Client: The target is an FKBP-type peptidyl-prolyl cis-trans isomerase from Comamonas: MQWASVRAFLWALPSLFLALSGTAAAEVHSNGLIFESLVQGTGPSPTASDVIKVHYRGYFPDSGKEFDSSYARNRPIEFPLGSVIACWQEGTQRMRVGGKARFTCPPSLAYGTRGSGRVIPPNATLSFDVELLGIQGR

The starting nanobody, numbered sequentially along its chain, is: QVQLQESGGGLVQPGGSLRLSCAASGSTLSNYDVGWYRQVPGKERELVATIFVFPGTFFADSARGRFTISRGNAKNTVYLQMNNLKPEDTAVYYCWSKNVYDDDPDTWGQGTQVTVSS

Modelled complex:
């Protein structure tokens, strides 16, 4: 007489586990880009010719040391996608407006063996947490 | 080869403001990281601020909150806005640039003097 209650209870458990399916593994691409969607966006994806608006945080993944943040300035940035490092060109085109993602950029997709000034050392791997806020005129 | 020319330096009282300009010729700055360094006689050049091609910025602790850096791409120029200047900001300010997409040597301007009199 108690088997019907056990079946109803077990049927509810599968629905609860489906609510946890939002965790996605990072994508490791053949060029060395590591892309991880943190929040899936619902809007359009940028193309190489777009001007996009983002919030971001840039840091060194091995130390966690932040070298820049638009959140710290409370001001998003707007820029033409064709005028940025290769990692950002590829990473942002994999996003949709409203989304957040993490790019881990090998040196070959960032500043290479020379780095940049005293901020980006030679052969640096860089990580960026990027929030795609919009695409100009779309 | 890009060539850099600084301007906007001068004499200012403590608490005052100056806007430095780094005008480029020979190439456009859109593919360049551009920065400002400063040098007091007898000391090494120190980083003040950088504006990157990955479209971010970096500020040294001494500049953070008082200085801003921006691009005027239509004028092929990078600006350093310096507010709330202090006597310790007195230095020669140099513009620096690096083309992100090639191995050419970094380029430096000739410098502009900033003097904050107490």
């Amino acid at each position: 007489m108690q088997w019907a209650s056990v079946r109803a209870f077990l049927w509810a458990l599968p629905s609860l586990f489906l609510a946890l399916s939002g965790t996605a593994a990072a994508e490791v691409h053949s060029n060395g880009l590591i892309f991880e969607s943190l929040v899936q966006g619902t809007g359009p994806s940028p193309t190489a010719s777009d001007v996009i608006k983002v919030h971001y945080r840039g840091y060194f993944p091995d130390s966690g040391k932040e070298f820049d943040s638009s959140y710290a300035r409370n001001r998003p940035i707007e820029f033409p996608l064709g005028s940025v490092i290769a990692c950002w060109q590829e990473g942002t085109q994999r996003m949709r407006v409203g989304g957040k993602a993490r790019f881990t950029c090998p040196p070959s997709l960032a500043y290479g063996t020379r780095g940049s000034g005293r901020v980006i050392p030679p052969n640096a791997t860089l990580s960026f947490d990027v929030e795609l806020l919009g695409i100009q005129g779309r | 080869q890009v060539q850099l020319q600084e301007s906007g330096g001068g004499l200012v009282q403590p608490g005052g403001s100056l806007r430095l300009s780094c005008a480029a010729s020979g190439s456009t700055l859109s593919n360049y990281d551009v920065g400002w360094y400063r040098q007091v006689p007898g000391k090494e050049r120190e980083l003040v601020a950088t504006i990157f091609v990955f479209p971010g910025t970096f500020f040294a602790d001494s500049a953070r909150g008082r200085f801003t850096i921006s691009r005027g791409n239509a004028k092929n120029t990078v600006y350093l806005q310096m507010n709330n200047l202090k006597p310790e900001d007195t230095a020669v300010y140099y513009c620096w640039s690096k083309n992100v997409y090639d191995d050419d040597p970094d380029t430096w301007g000739q410098g502009t003097q900033v003097t904050v009199s107490s």

Consultant: All structures and binding outcomes here are computed predictions, not measurements.

Client: Does p.Thr57Tyr in the binder's CDR2 improve or worsen binding?

Consultant: It worsens predicted binding. Thr57 hydrogen-bonds to target Arg73 and, through its backbone, to target Asp68. Tyrosine yields no reliable pose, perhaps because its rigid ring is hard to accommodate. The starting design remains the template.

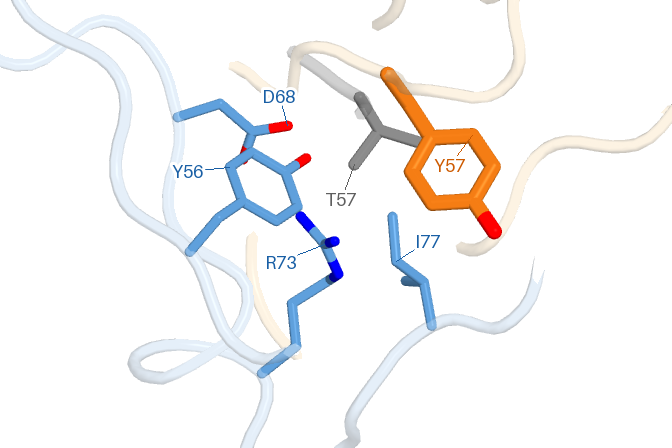
Binder p.Thr57Tyr near target Asp68 and Arg73, with the old side chain gray, the new one orange and target residues blue. Here and below, any dashes link polar atoms that lie close in one sampled model; the text follows the consensus of the predictions, so the two can differ.

Client: Does p.Asp33Glu in CDR1 improve binding?

Consultant: No, it makes predicted binding worse. Asp33 hydrogen-bonds to target Tyr111 and Ser116 and rests against that tyrosine. Glutamate keeps the charge but leaves the pose uncertain, suggesting that length matters.

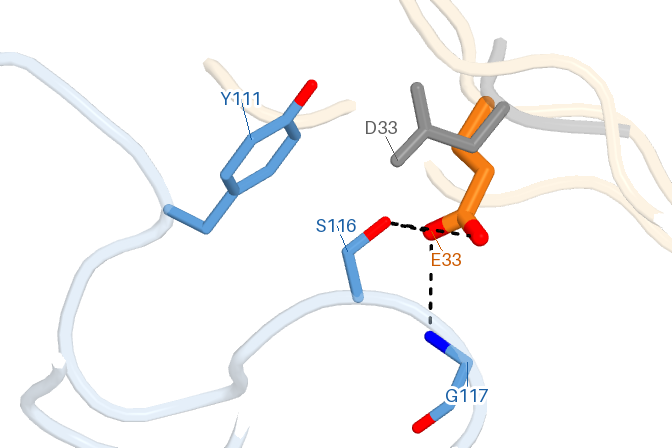
Binder p.Asp33Glu beside target Tyr111, Ser116 and Gly117.

Client: Is the CDR2 mutant p.Phe54Met a better binder than the template?

Consultant: Yes, it's predicted to be far better, and becomes the template. Phe54 sits among target Phe67, Ile85, Trp88, Tyr111 and Phe128. Methionine trades packing against Trp88 for target Ile120, and its backbone gains hydrogen bonds to Trp88 and Tyr111. A flexible hydrophobic chain may let the loop settle better into this aromatic pocket.

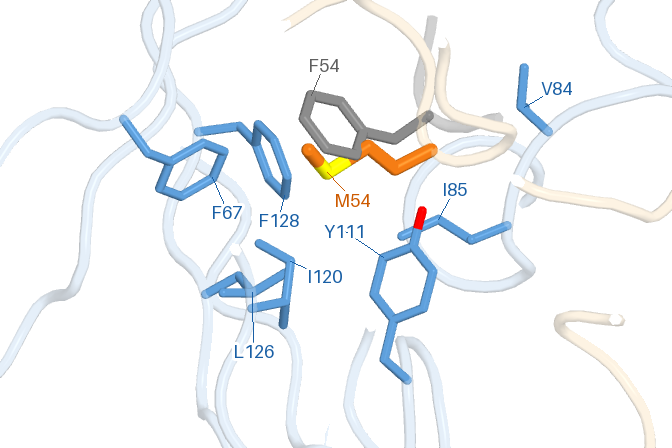
Binder p.Phe54Met among target Phe67, Ile85, Tyr111, Ile120 and Phe128.

Client: How does p.Pro55Asp in CDR2 affect recognition of the target?

Consultant: Predicted recognition suffers greatly. Pro55 nestles against target Ile77, Phe79, Val84 and Trp88, whereas the mutant cannot be placed reliably. Burying a charge there is probably costly, as is losing proline's rigidity.

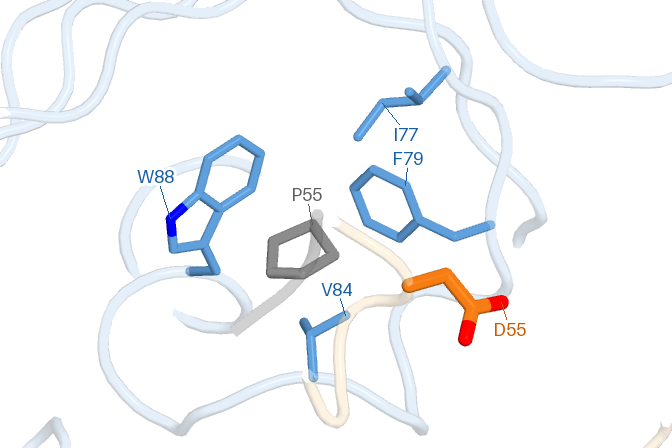
Binder p.Pro55Asp laid onto the template's pose, with target Ile77, Phe79, Val84 and Trp88.

Client: Can you tell me whether p.Asp33Trp improves affinity?

Consultant: No, predicted affinity drops sharply. No dependable pose emerges. A bulky indole seems a poor substitute for the small carboxylate that bonds to target Tyr111 and Ser116.

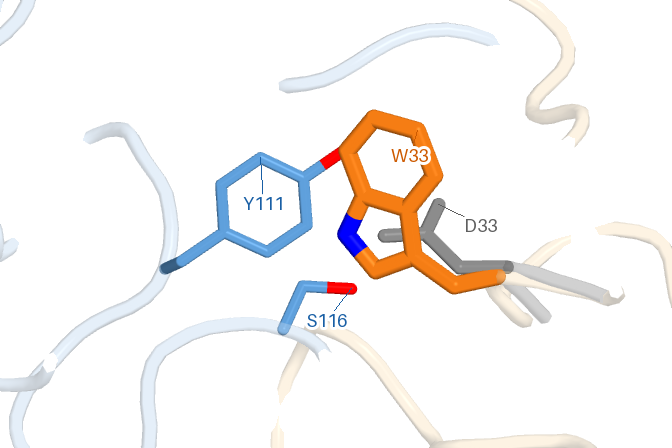
Binder p.Asp33Trp laid onto the template's pose, with target Tyr111 and Ser116.

Client: Is p.Met54Thr an upgrade over the template?

Consultant: No, it's a large predicted downgrade. Threonine keeps the backbone hydrogen bonds and adds a bond to target Tyr111, but loses target Phe67 and Ile120. It is probably too short to fill the pocket.

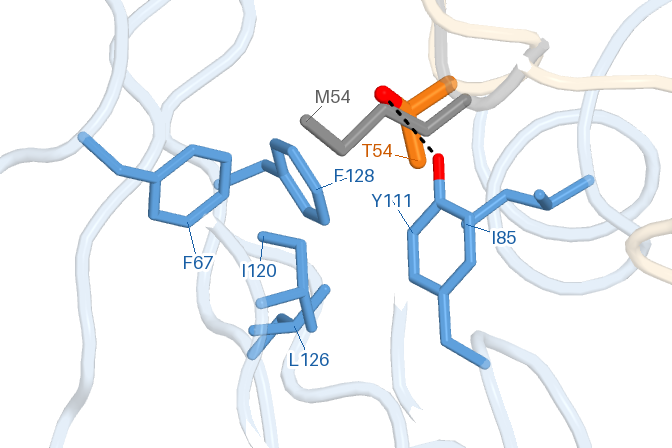
Binder p.Met54Thr among target Phe67, Tyr111 and Ile120.

Client: Does p.Lys98Trp in CDR3 improve or worsen binding?

Consultant: It worsens modelled binding. Lys98 lies against target Gly115 and Ser116, near the like charge of target Arg114. Tryptophan removes that pairing, contacts Arg114 and Ser116, and hydrogen-bonds to the Gly115 backbone. However, binder Tyr37 loses its packing against target Arg118, so the bulk may disturb the fit elsewhere.

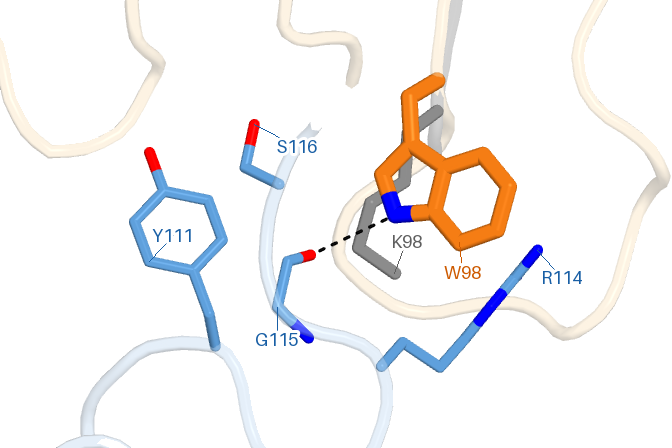
Binder p.Lys98Trp beside target Arg114, Gly115 and Ser116.

Client: Does p.Gly56Asn in CDR2 improve binding?

Consultant: No, predicted binding is much worse. Binder Gly56 only grazes target Tyr56, Asp68 and Ile77, while asparagine presses against Tyr56 and Asp68. The added contact may be crowding, or the loop may need glycine's backbone freedom.

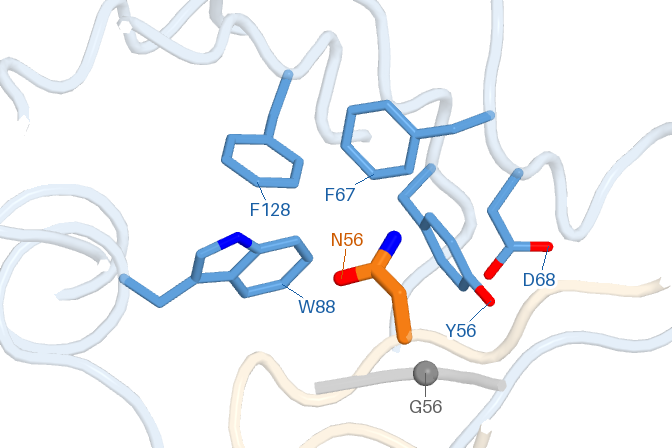
Binder p.Gly56Asn near target Tyr56, Phe67 and Asp68.

Client: Is the p.Lys98Gln mutant a better binder than the template?

Consultant: Yes, it's predicted to be better, and is carried forward. Glutamine lies against target Arg114 and hydrogen-bonds to the backbone of target Gly115, although binder Met54 loses its backbone bond to target Trp88. It plausibly relieves lysine's repulsion without tryptophan's bulk.

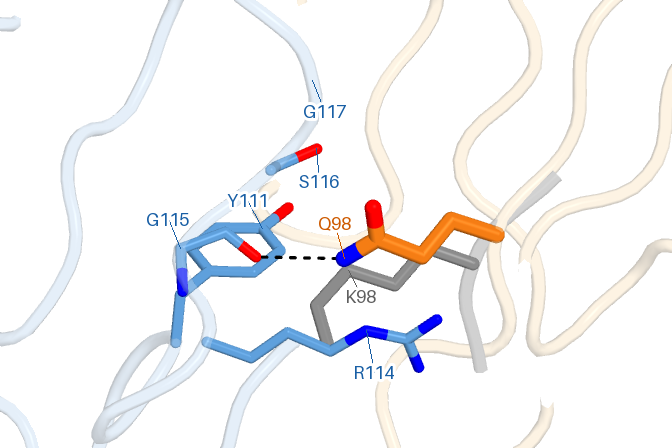
Binder p.Lys98Gln beside target Arg114, Gly115 and Gly117.

Client: What does p.Phe58Ile in CDR2 do to recognition?

Consultant: Modelled recognition suffers. Phe58 touches target Val119. Isoleucine adds target Phe67 and Asp68, and binder Met54 regains its bond to target Trp88, but binder Thr57 loses its hydrogen bond to target Arg73. The branched side chain may shift its neighbour, though the contacts alone don't settle the cause.

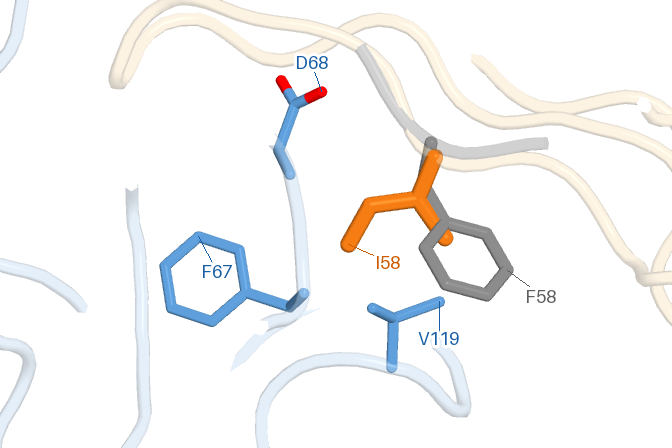
Binder p.Phe58Ile near target Phe67, Asp68 and Val119.

Client: Does p.Phe52Leu in CDR2 improve affinity?

Consultant: No, computed affinity drops. Phe52 rests on target Val119, whereas leucine only brushes target Tyr111, Ser116 and Val119. Binder Thr50 picks up contact with Val119, apparently too little to replace the ring.

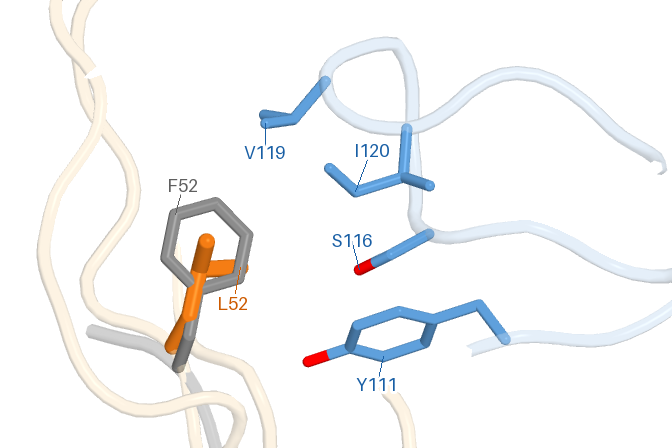
Binder p.Phe52Leu near target Tyr111, Ser116 and Val119.

Client: Is p.Met54Asn an upgrade for binding?

Consultant: No, it's a major predicted downgrade. Asparagine hydrogen-bonds to the backbone of target Ile85 and touches target Trp88, but gives up target Phe67, Tyr111 and Phe128. Binder Asp33 and Val53 also lose target Tyr111 and Val84, respectively. New polar contacts elsewhere, including a salt bridge from binder Asp106 to target Arg114, apparently cannot offset a poorly filled pocket.

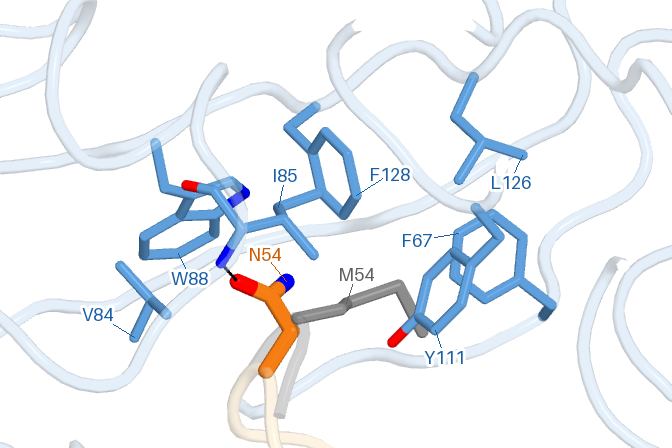
Binder p.Met54Asn among target Phe67, Ile85, Trp88, Tyr111 and Phe128.

Client: Does p.Thr57Met improve or worsen binding?

Consultant: It improves predicted binding and joins the template. The backbone bond to target Asp68 stays, while packing replaces the hydrogen bond to target Arg73. Flexible methionine may lie along the arginine in a way that neither short threonine nor rigid tyrosine can.

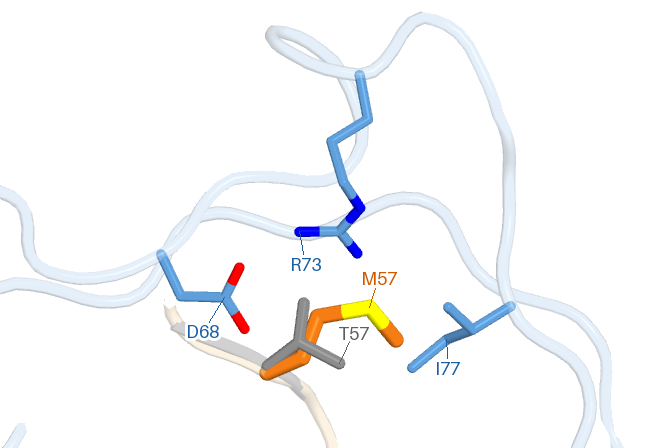
Binder p.Thr57Met beside target Asp68, Arg73 and Ile77.

Client: Does p.Trp96Gln in CDR3 improve binding?

Consultant: No, it weakens predicted binding. Trp96 covers target Gly117, while glutamine makes no lasting contact. A salt bridge appears between binder Asp106 and target Arg114, but a flat ring against the glycine seems to be worth more.

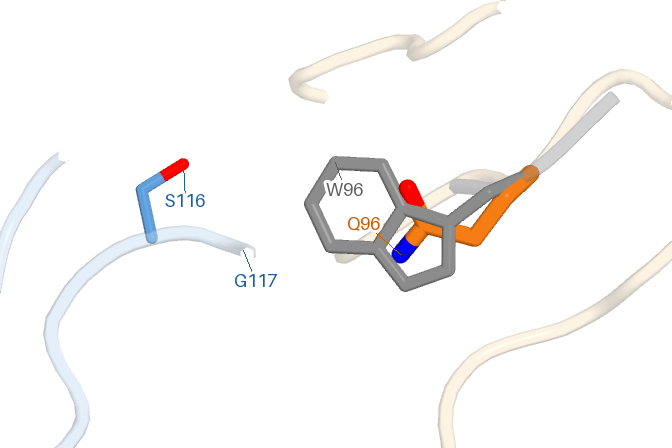
Binder p.Trp96Gln near target Ser116 and Gly117.

Client: On the present template, does p.Asp33Trp give a better binder?

Consultant: No, it's again predicted to be far poorer. Asp33 still bonds to target Tyr111 and Ser116, and tryptophan again leaves the pose unresolved. The intervening mutations seem to make it no more welcome.

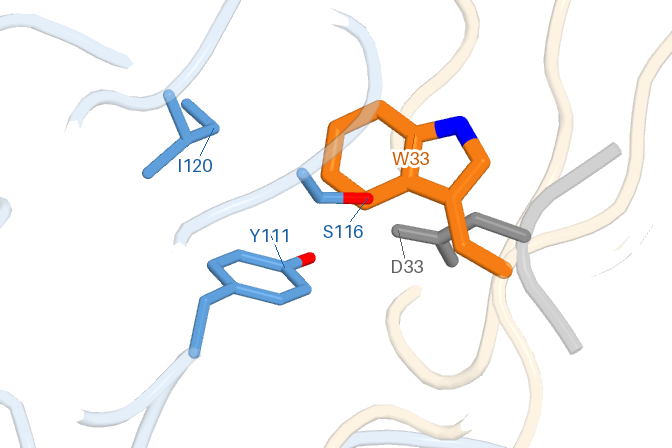
Binder p.Asp33Trp near target Tyr111, Ser116 and Ile120.

Client: And how does p.Phe52Leu affect recognition on this template?

Consultant: Predicted recognition suffers badly. Leucine keeps phenylalanine's contacts with target Val119 and Ile120 and adds target Tyr111. Alongside some gains elsewhere, binder Tyr37 and Pro55 lose packing against target Arg118 and Val84, respectively. The binder may shift, but these contacts don't explain so large a drop.

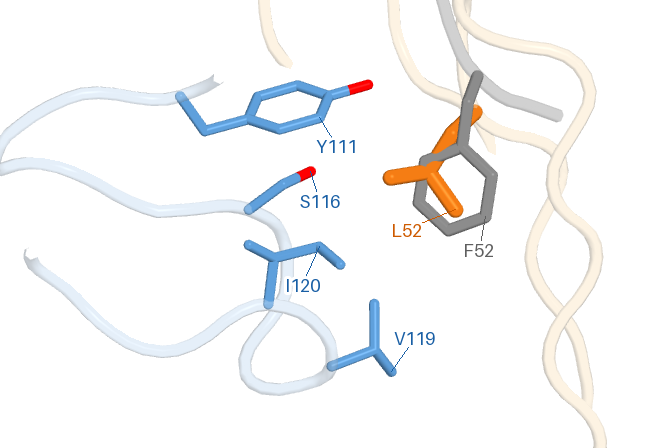
Binder p.Phe52Leu beside target Tyr111, Val119 and Ile120.

Client: Can you tell me whether p.Gly56Asp improves affinity?

Consultant: No, expected affinity falls steeply. Glycine skims target Tyr56, Asp68 and Ile77, and the mutant has no trustworthy pose. As with asparagine, a side chain may not fit, and repulsion from target Asp68 could add to the cost.

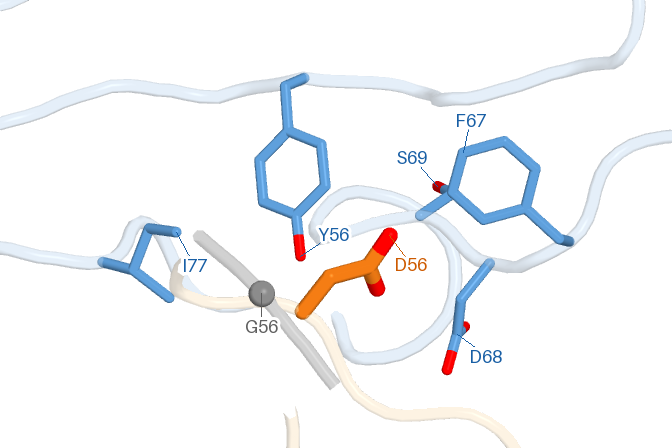
Binder p.Gly56Asp near target Tyr56, Asp68 and Ile77.

Client: Which design comes out best overall?

Consultant: The one carrying p.Phe54Met, p.Thr57Met and p.Lys98Gln. It has a confidently modelled interface and is predicted to bind far better than the start: QVQLQESGGGLVQPGGSLRLSCAASGSTLSNYDVGWYRQVPGKERELVATIFVMPGMFFADSARGRFTISRGNAKNTVYLQMNNLKPEDTAVYYCWSQNVYDDDPDTWGQGTQVTVSS

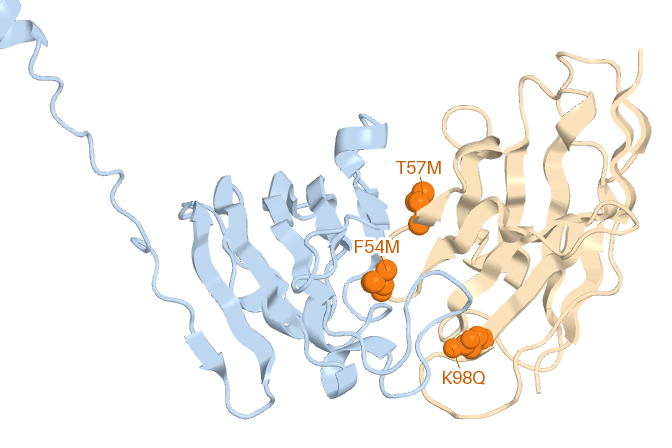
The final complex, with the target pale blue, the binder pale orange and the side chains changed by p.Phe54Met, p.Thr57Met and p.Lys98Gln as orange spheres.

Client: What does this target want from a binder?

Consultant: The predictions favor a largely hydrophobic CDR2. Binder Met54 supplies a long, flexible chain for the pocket lined by target Phe67, Tyr111 and Phe128. Binder Pro55 covers the adjoining nonpolar patch, Gly56 stays small, Phe52 lays a ring on target Val119 and Ile120, and binder Met57 rests against target Arg73.

Along the target stretch from Tyr111 to Gly117, they favor the binder's short, hydrogen-bonding Asp33, aromatic Trp96 and neutral, polar Gln98. They disfavor longer side chains at binder position 33, short polar ones at 54, aspartate at 55, asparagine or aspartate at 56, large rings at 57 or 98, and removing the rings at 52, 58 or 96.